The target is a type II toxin-antitoxin system toxin of the RelE/ParE family, from the Chryseobacterium group. The site is a mostly helical surface bordered by a short strand, and the binder is an antibody Fv.

Target sequence: MFRVIWSHQAESDYLDTLQYWIRHNKSIKYSSKLMAEVEKKEKLIAENPNIGSPSEIDDVKYVLIDKNFSMYYRVNKEVIEILAFWDNRRDPENLNI

Starting antibody: VH: EVQLVESGGGLVQPGGSLRLSCAASGFTFNGLKISWVRQAPGKGLEWVATIDGSNDNTYYLDSVKGRFTISRDSSKNTLYLQMNSLRAEDTAVYYCAPPVSRNFTYWGQGTLVTVSS VL: DIQMTQSPSSLSASVGDRVTITCKASQNVYQFLAWYQQKPGKAPKTLIYLASRLLTGVPSRFSGSGSGTDFTLTISSLQPEDFATYFCLQWNSNPYTFGQGTKVEIK

Residues are numbered sequentially along each chain. All structures, and all verdicts on whether a mutation strengthens, weakens or maintains binding, come from computation rather than measurement. Each round builds on the running best and is compared with it.

Round 1 tries heavy-chain Lys33His + Asn103Leu, which is predicted to be harmful. Lys33, in CDR-H1, forms a salt bridge with target Asp16, while Asn103, in CDR-H3, hydrogen-bonds to the backbone of target Trp6 and rests against His8. Histidine is mostly uncharged and leucine's side chain cannot hydrogen-bond, so either could be responsible. The mutant cannot be placed reliably on the target.

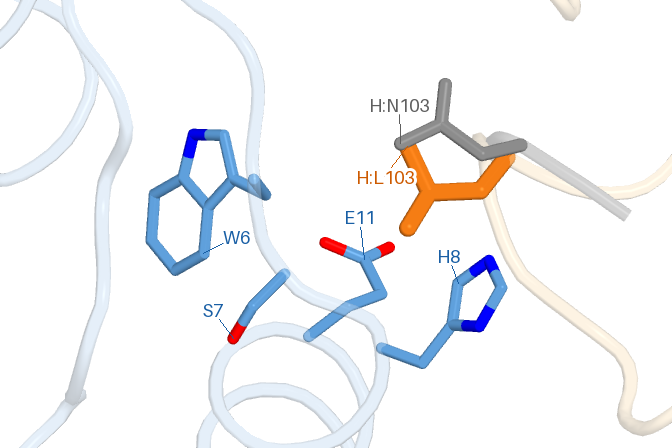
Heavy-chain Asn103Leu near target Trp6, Ser7, His8 and Glu11, with the old side chain gray, the new one orange and target residues blue. Dashes in these pictures mark polar contacts in a single prediction; the description keeps to bonds found in a majority of the models.

Round 2 makes light-chain Ser93Lys, and the predicted effect is neutral. Serine and lysine alike only graze target Arg23 from this CDR-L3 position, which probably explains why the added charge matters so little. The starting design remains the running best.

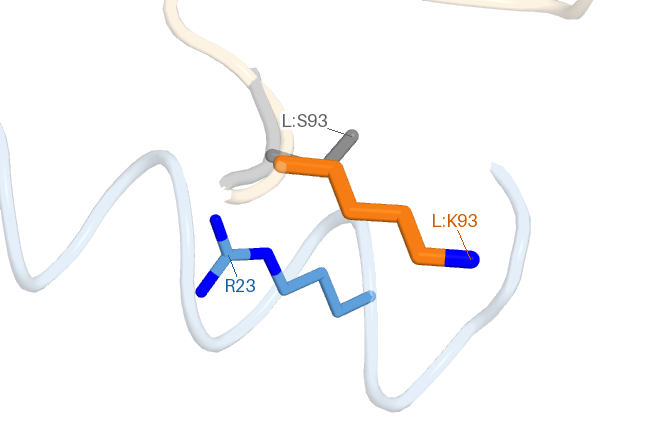
Light-chain Ser93Lys beside target Arg23.

In round 3, heavy-chain Asn103Arg is inferior by the score. No dependable pose emerges, so arginine's contacts are unknown. Although it can donate hydrogen bonds, it may be too long to replace a compact amide against the backbone of target Trp6.

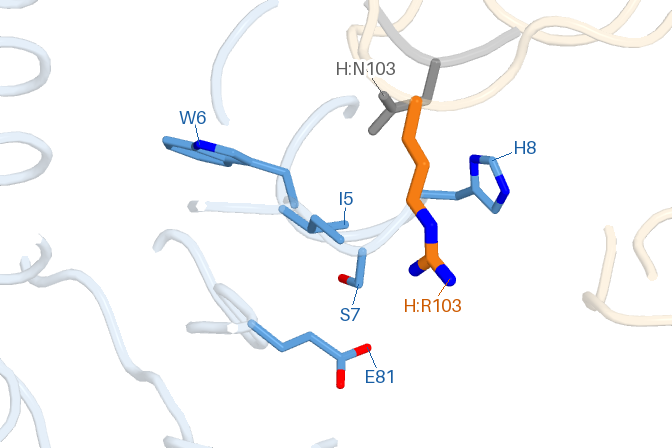
Heavy-chain Asn103Arg with target Ile5, Trp6, Ser7, His8 and Glu81.

Round 4 combines heavy-chain Leu32Phe + Phe104Tyr, with a negative predicted effect. Both original residues, in CDR-H1 and CDR-H3 respectively, lie against target His8. Enlarging them together may crowd it, but the mutant's placement is too uncertain to confirm this.

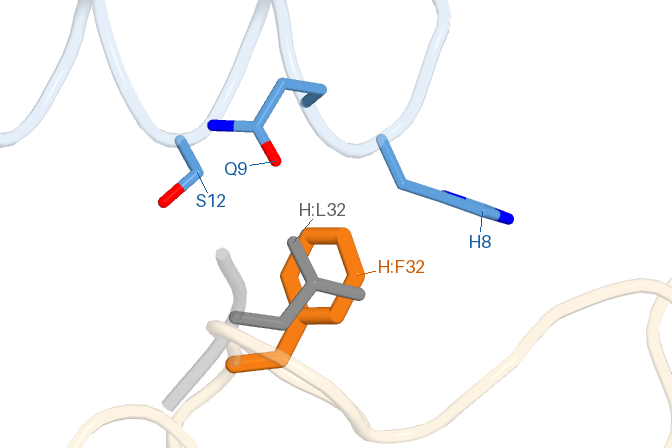
Heavy-chain Leu32Phe near target His8, Gln9 and Ser12.

Heavy-chain Arg102His, in round 5, is predicted to be harmful. This CDR-H3 arginine lies against target Trp6 and Glu11 and forms salt bridges with Glu11 and Glu42. A short, rigid ring probably cannot match its reach, and the model finds no convincing pose.

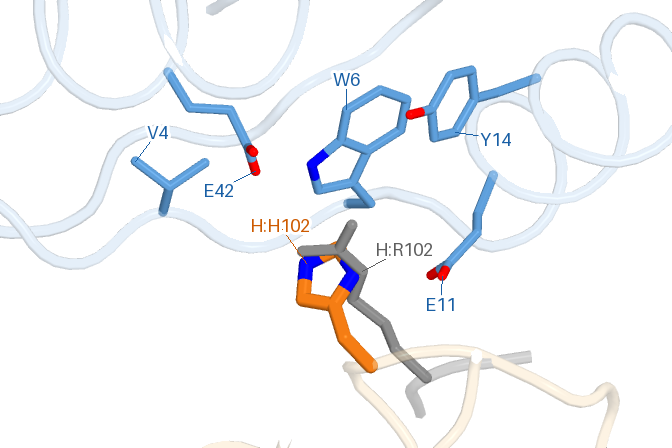
Heavy-chain Arg102His with target Val4, Trp6, Glu11, Tyr14 and Glu42.

Round 6 introduces heavy-chain Phe104Glu, which is predicted to be helpful. The phenylalanine's packing against target His8 disappears, and glutamate makes no lasting target contact. However, heavy-chain Arg102 gains a backbone hydrogen bond to target Glu11, suggesting an indirect benefit from how the loop settles. This becomes the running best.

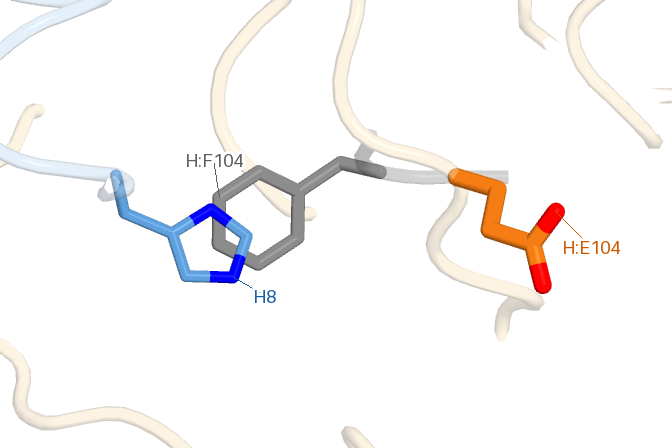
Heavy-chain Phe104Glu near target His8.

Round 7 pairs heavy-chain Arg102Tyr + light-chain Tyr30Asn, and the result is far inferior by the score. Tyrosine cannot supply the arginine's salt bridges, while asparagine removes the CDR-L1 ring that covers target Ile22 and Ile28. With two contact patches altered and no reliable pose, the cost cannot be divided between them.

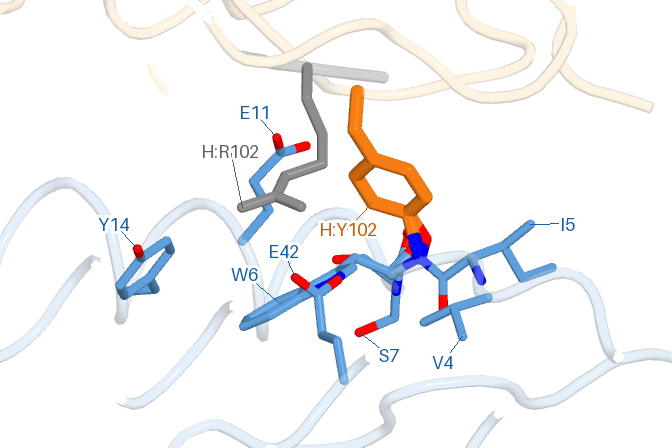
Heavy-chain Arg102Tyr with target Val4, Ile5, Trp6, Ser7, Glu11, Tyr14 and Glu42.

For heavy-chain Ser54Asn + Arg102Met in round 8, the predicted effect is positive. In CDR-H2, where serine made no consistent contact, Asn54 hydrogen-bonds to target Ser12. Met102 gives up the salt bridges but keeps the backbone bond to target Glu11 and extends its packing from Trp6 and Glu11 to Tyr14 and Leu15. A flexible, nonpolar chain plausibly suits these hydrophobic neighbors, though the mutations share the credit.

Elsewhere, heavy-chain Thr28 gains a backbone hydrogen bond to target His8, and light-chain Gln31 bonds to target Ser31 and Ser32. Light-chain Trp91 lets go of target Gln19, and heavy-chain Ser101 stops packing against target Glu11. Both mutations are carried forward.

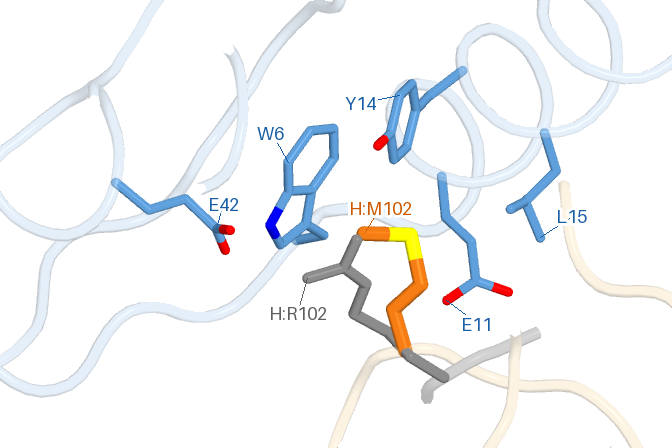
Heavy-chain Arg102Met with target Trp6, Glu11, Tyr14, Leu15 and Glu42.

Round 9 tests light-chain Asn92Asp, predicted to be harmless. This CDR-L3 residue keeps its backbone hydrogen bond to target Arg23 and adds a salt bridge, while heavy-chain Thr28 loses its bond to target His8. Pairing charges may bring little net gain because both must shed water. The running best is unchanged.

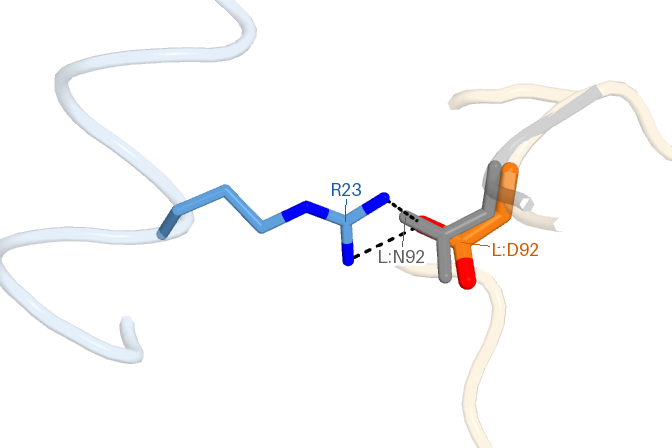
Light-chain Asn92Asp beside target Arg23.

Round 10 brings heavy-chain Asn30Arg + Gly31Arg, and the predicted effect is negative. Both CDR-H1 positions originally just brush the target, and Arg30 does little more. Arg31 packs against target Gln9, makes a backbone hydrogen bond to it and pairs with Asp13, but also approaches the positive Arg90. That repulsion may outweigh the gains, as may contacts lost by heavy-chain Thr28 and light-chain Gln31.

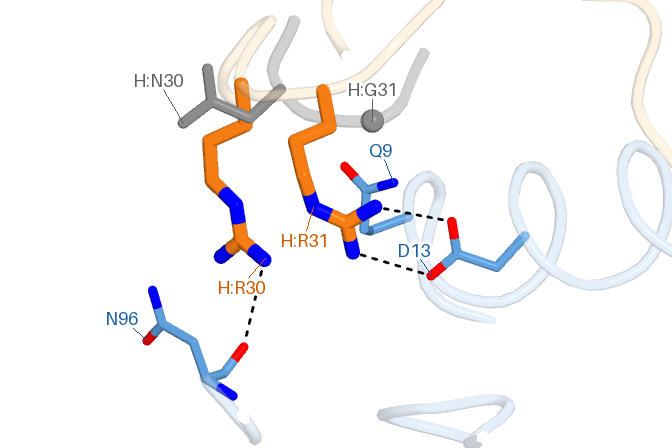
Heavy-chain Asn30Arg + Gly31Arg near target Gln9, Asp13 and Asn96, with the old binder overlaid on the new pose.

In round 11, heavy-chain Met102Asn is predicted to be very harmful. Asparagine retains only the packing against target Glu11, losing the backbone bond and the contacts with Trp6, Tyr14 and Leu15. Hydrogen bonds from heavy-chain Thr28 and light-chain Gln31 also vanish. Together with the other variants here, this suggests that a long, flexible side chain matters more than charge.

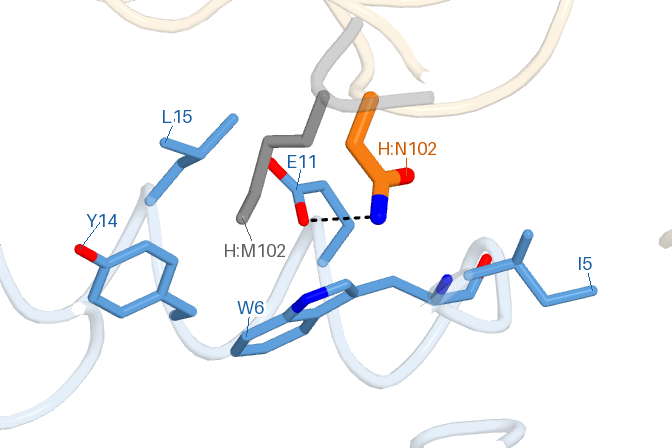
Heavy-chain Met102Asn with target Ile5, Trp6, Glu11, Tyr14 and Leu15.

Heavy-chain Asn54Arg + light-chain Asn92Tyr, in round 12, is inferior by the score. Arg54 exchanges the hydrogen bond to target Ser12 for salt bridges with Asp13 and Asp16. Tyr92 keeps its backbone bond and adds packing against target Ile22 and Arg23. These apparent gains do not explain the outcome, although heavy-chain Thr28 and light-chain Gln31 again lose contacts.

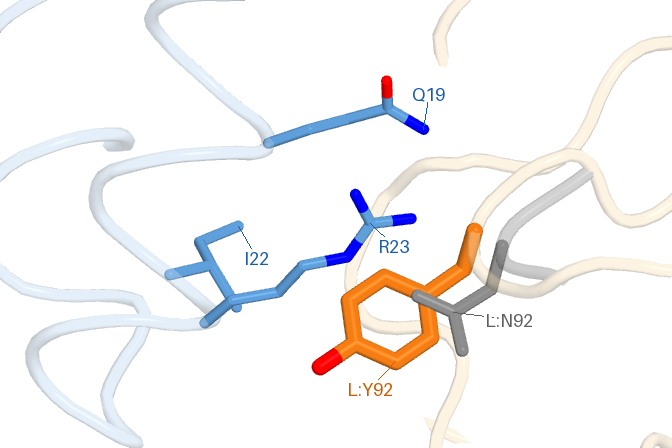
Light-chain Asn92Tyr with target Gln19, Ile22 and Arg23.

Round 13 applies heavy-chain Asn54Ser + Asn103Pro, with a strongly negative predicted effect. The first mutation removes the amide that reaches target Ser12, and the second replaces the residue bonded to the backbone of target Trp6. Proline cannot donate a hydrogen bond and may distort CDR-H3. No trustworthy pose is found, and neither change is isolated.

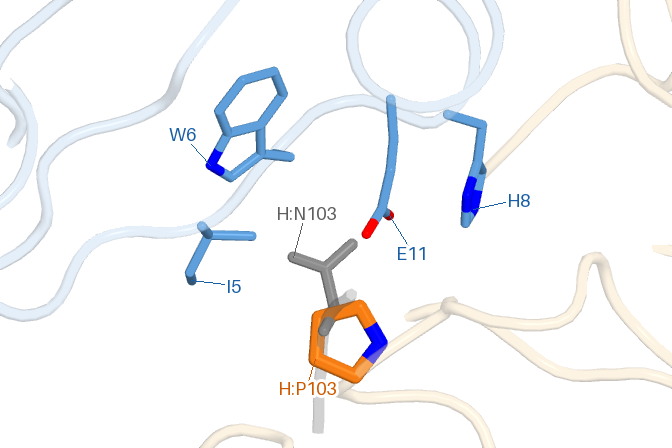
Heavy-chain Asn103Pro with target Ile5, Trp6, His8 and Glu11.

Round 14 takes heavy-chain Asn103Leu alone, and it is far inferior by the score. As in round 1, the antibody has no well-defined placement. Leucine resembles asparagine in size, so the missing polar group, and with it the bond to the backbone of target Trp6, is a likely cause.

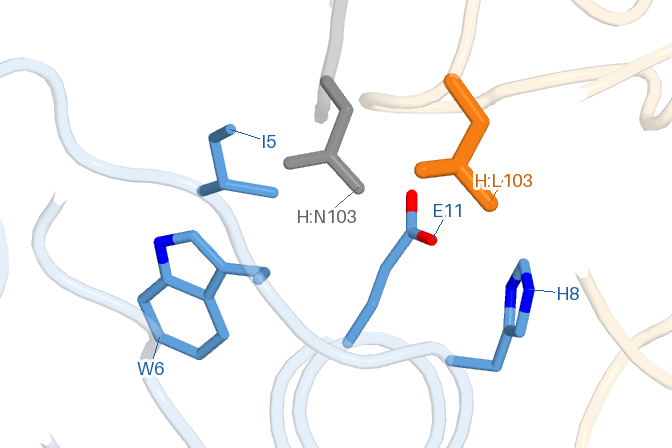
Heavy-chain Asn103Leu with target Ile5, Trp6, His8 and Glu11.

Light-chain Trp91Phe, in round 15, is predicted to be helpful. The CDR-L3 tryptophan presses against target Leu15, which phenylalanine only skims. Light-chain Phe32 picks up contact with that leucine, while heavy-chain Met102 and light-chain Leu50 lose it, and heavy-chain Thr28 loses its bond to target His8. The smaller ring may ease crowding, but the contacts offer no clear explanation. This is the new running best.

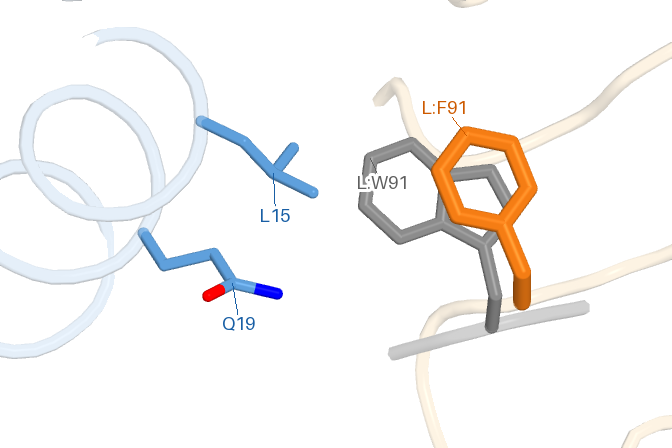
Light-chain Trp91Phe near target Leu15 and Gln19.

In round 16, heavy-chain Leu32Ala + Pro99Leu is superior by the score. Alanine still touches target His8, while position 99 in CDR-H3 makes no persistent target contact before or after. Heavy-chain Phe27 now packs against target His8, and heavy-chain Thr28 regains its backbone bond to it. Less bulk at 32, a freer backbone at 99, or both may help CDR-H1 seat itself. The pair joins the running best.

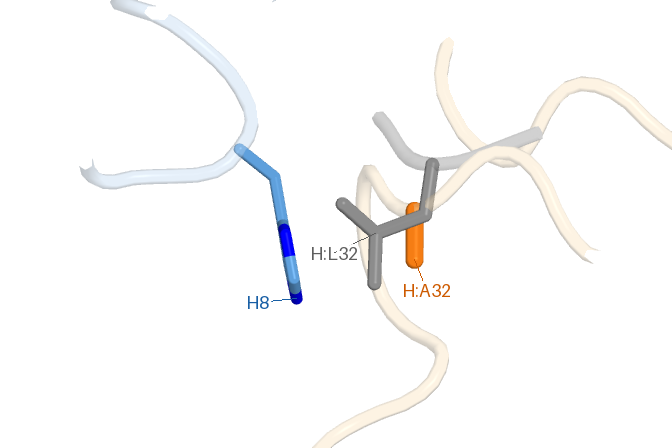
Heavy-chain Leu32Ala beside target His8, with the old binder overlaid on the new pose.

Round 17 tries heavy-chain Asn30Ser + light-chain Gln31Val, which is predicted to be harmless. The heavy-chain position stays in glancing contact with target His8. In CDR-L1, valine keeps the packing against target Ile28 and trades hydrogen bonds to target Ser31 and Ser32 for contact with Met35. The exchange seems roughly even, and the running best stands.

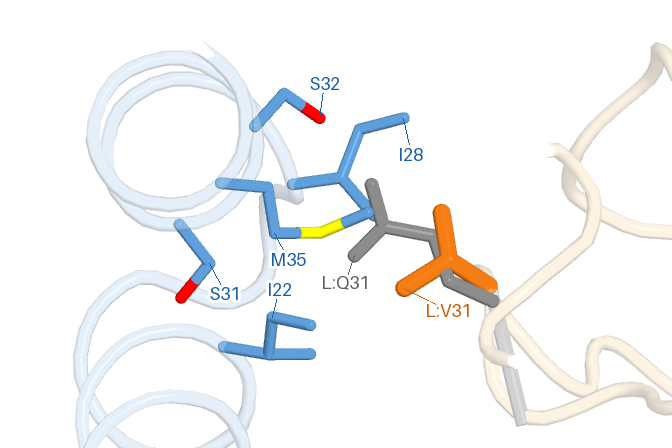
Light-chain Gln31Val with target Ile22, Ile28, Ser31, Ser32 and Met35.

Round 18 makes heavy-chain Asn103Lys, and the predicted effect is strongly negative. Lysine still hydrogen-bonds to the backbone of target Trp6, but packs against His8 instead of Ile5 and Trp6. The bond alone therefore seems insufficient, and asparagine's compact, neutral fit against the strand probably matters too.

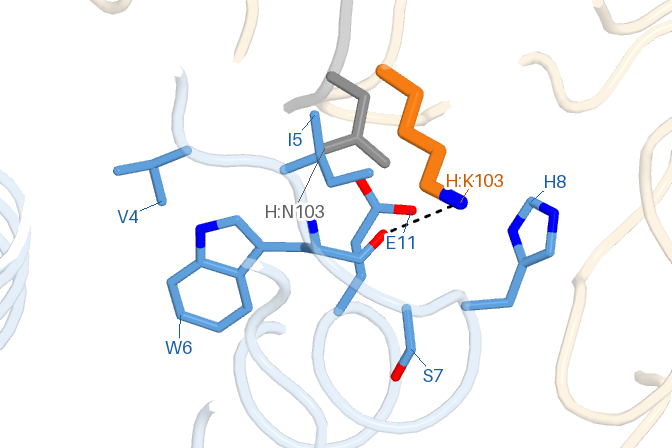
Heavy-chain Asn103Lys with target Val4, Ile5, Trp6, Ser7, His8 and Glu11.

The overall best is the round 16 design, carrying heavy-chain Leu32Ala + Ser54Asn + Pro99Leu + Arg102Met + Phe104Glu and light-chain Trp91Phe. It is far superior to the start by the score, and its interface is predicted with confidence.

Final antibody: VH: EVQLVESGGGLVQPGGSLRLSCAASGFTFNGAKISWVRQAPGKGLEWVATIDGNNDNTYYLDSVKGRFTISRDSSKNTLYLQMNSLRAEDTAVYYCAPLVSMNETYWGQGTLVTVSS VL: DIQMTQSPSSLSASVGDRVTITCKASQNVYQFLAWYQQKPGKAPKTLIYLASRLLTGVPSRFSGSGSGTDFTLTISSLQPEDFATYFCLQFNSNPYTFGQGTKVEIK

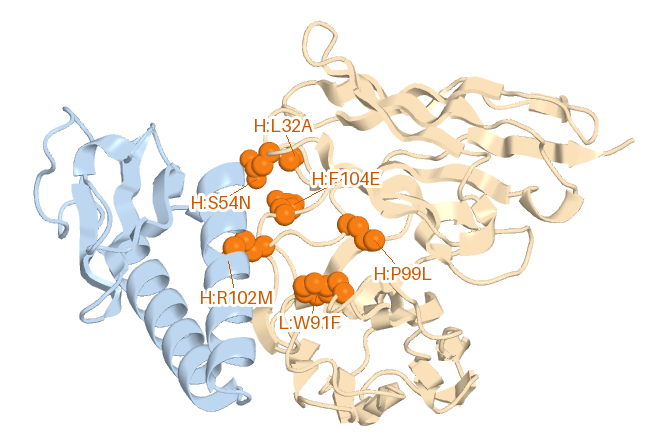
The final complex, with the target pale blue, the binder pale orange and side chains that differ from the start as orange spheres.

Against this target, the predictions favor an interface anchored by CDR-H3. Heavy-chain 103 wants asparagine, lying along target Ile5 and Trp6 and bonding to the strand backbone. Heavy-chain 102 wants a long, flexible side chain against target Trp6, Glu11 and Tyr14, with methionine in the best design. Target His8 is held by heavy-chain Phe27, Thr28 and a small residue at 32, while glutamate is preferred to phenylalanine at heavy-chain 104.

On the helices, the favored design covers target Ile22 and Ile28 with light-chain Tyr30, Gln19 and Ile22 with light-chain Phe32, and Leu15, Leu18 and Met35 with light-chain Leu50. Light-chain Arg53 pairs with target Glu42. The predictions prefer phenylalanine to tryptophan at light-chain 91 and appear to tolerate either glutamine or valine at light-chain 31.

They argue against replacing heavy-chain Asn103, putting a short polar residue or a ring at heavy-chain 102, or adding bulk around target His8. Extra salt bridges are no shortcut either, since those made to target Asp13, Asp16 and Arg23 never came with a predicted improvement.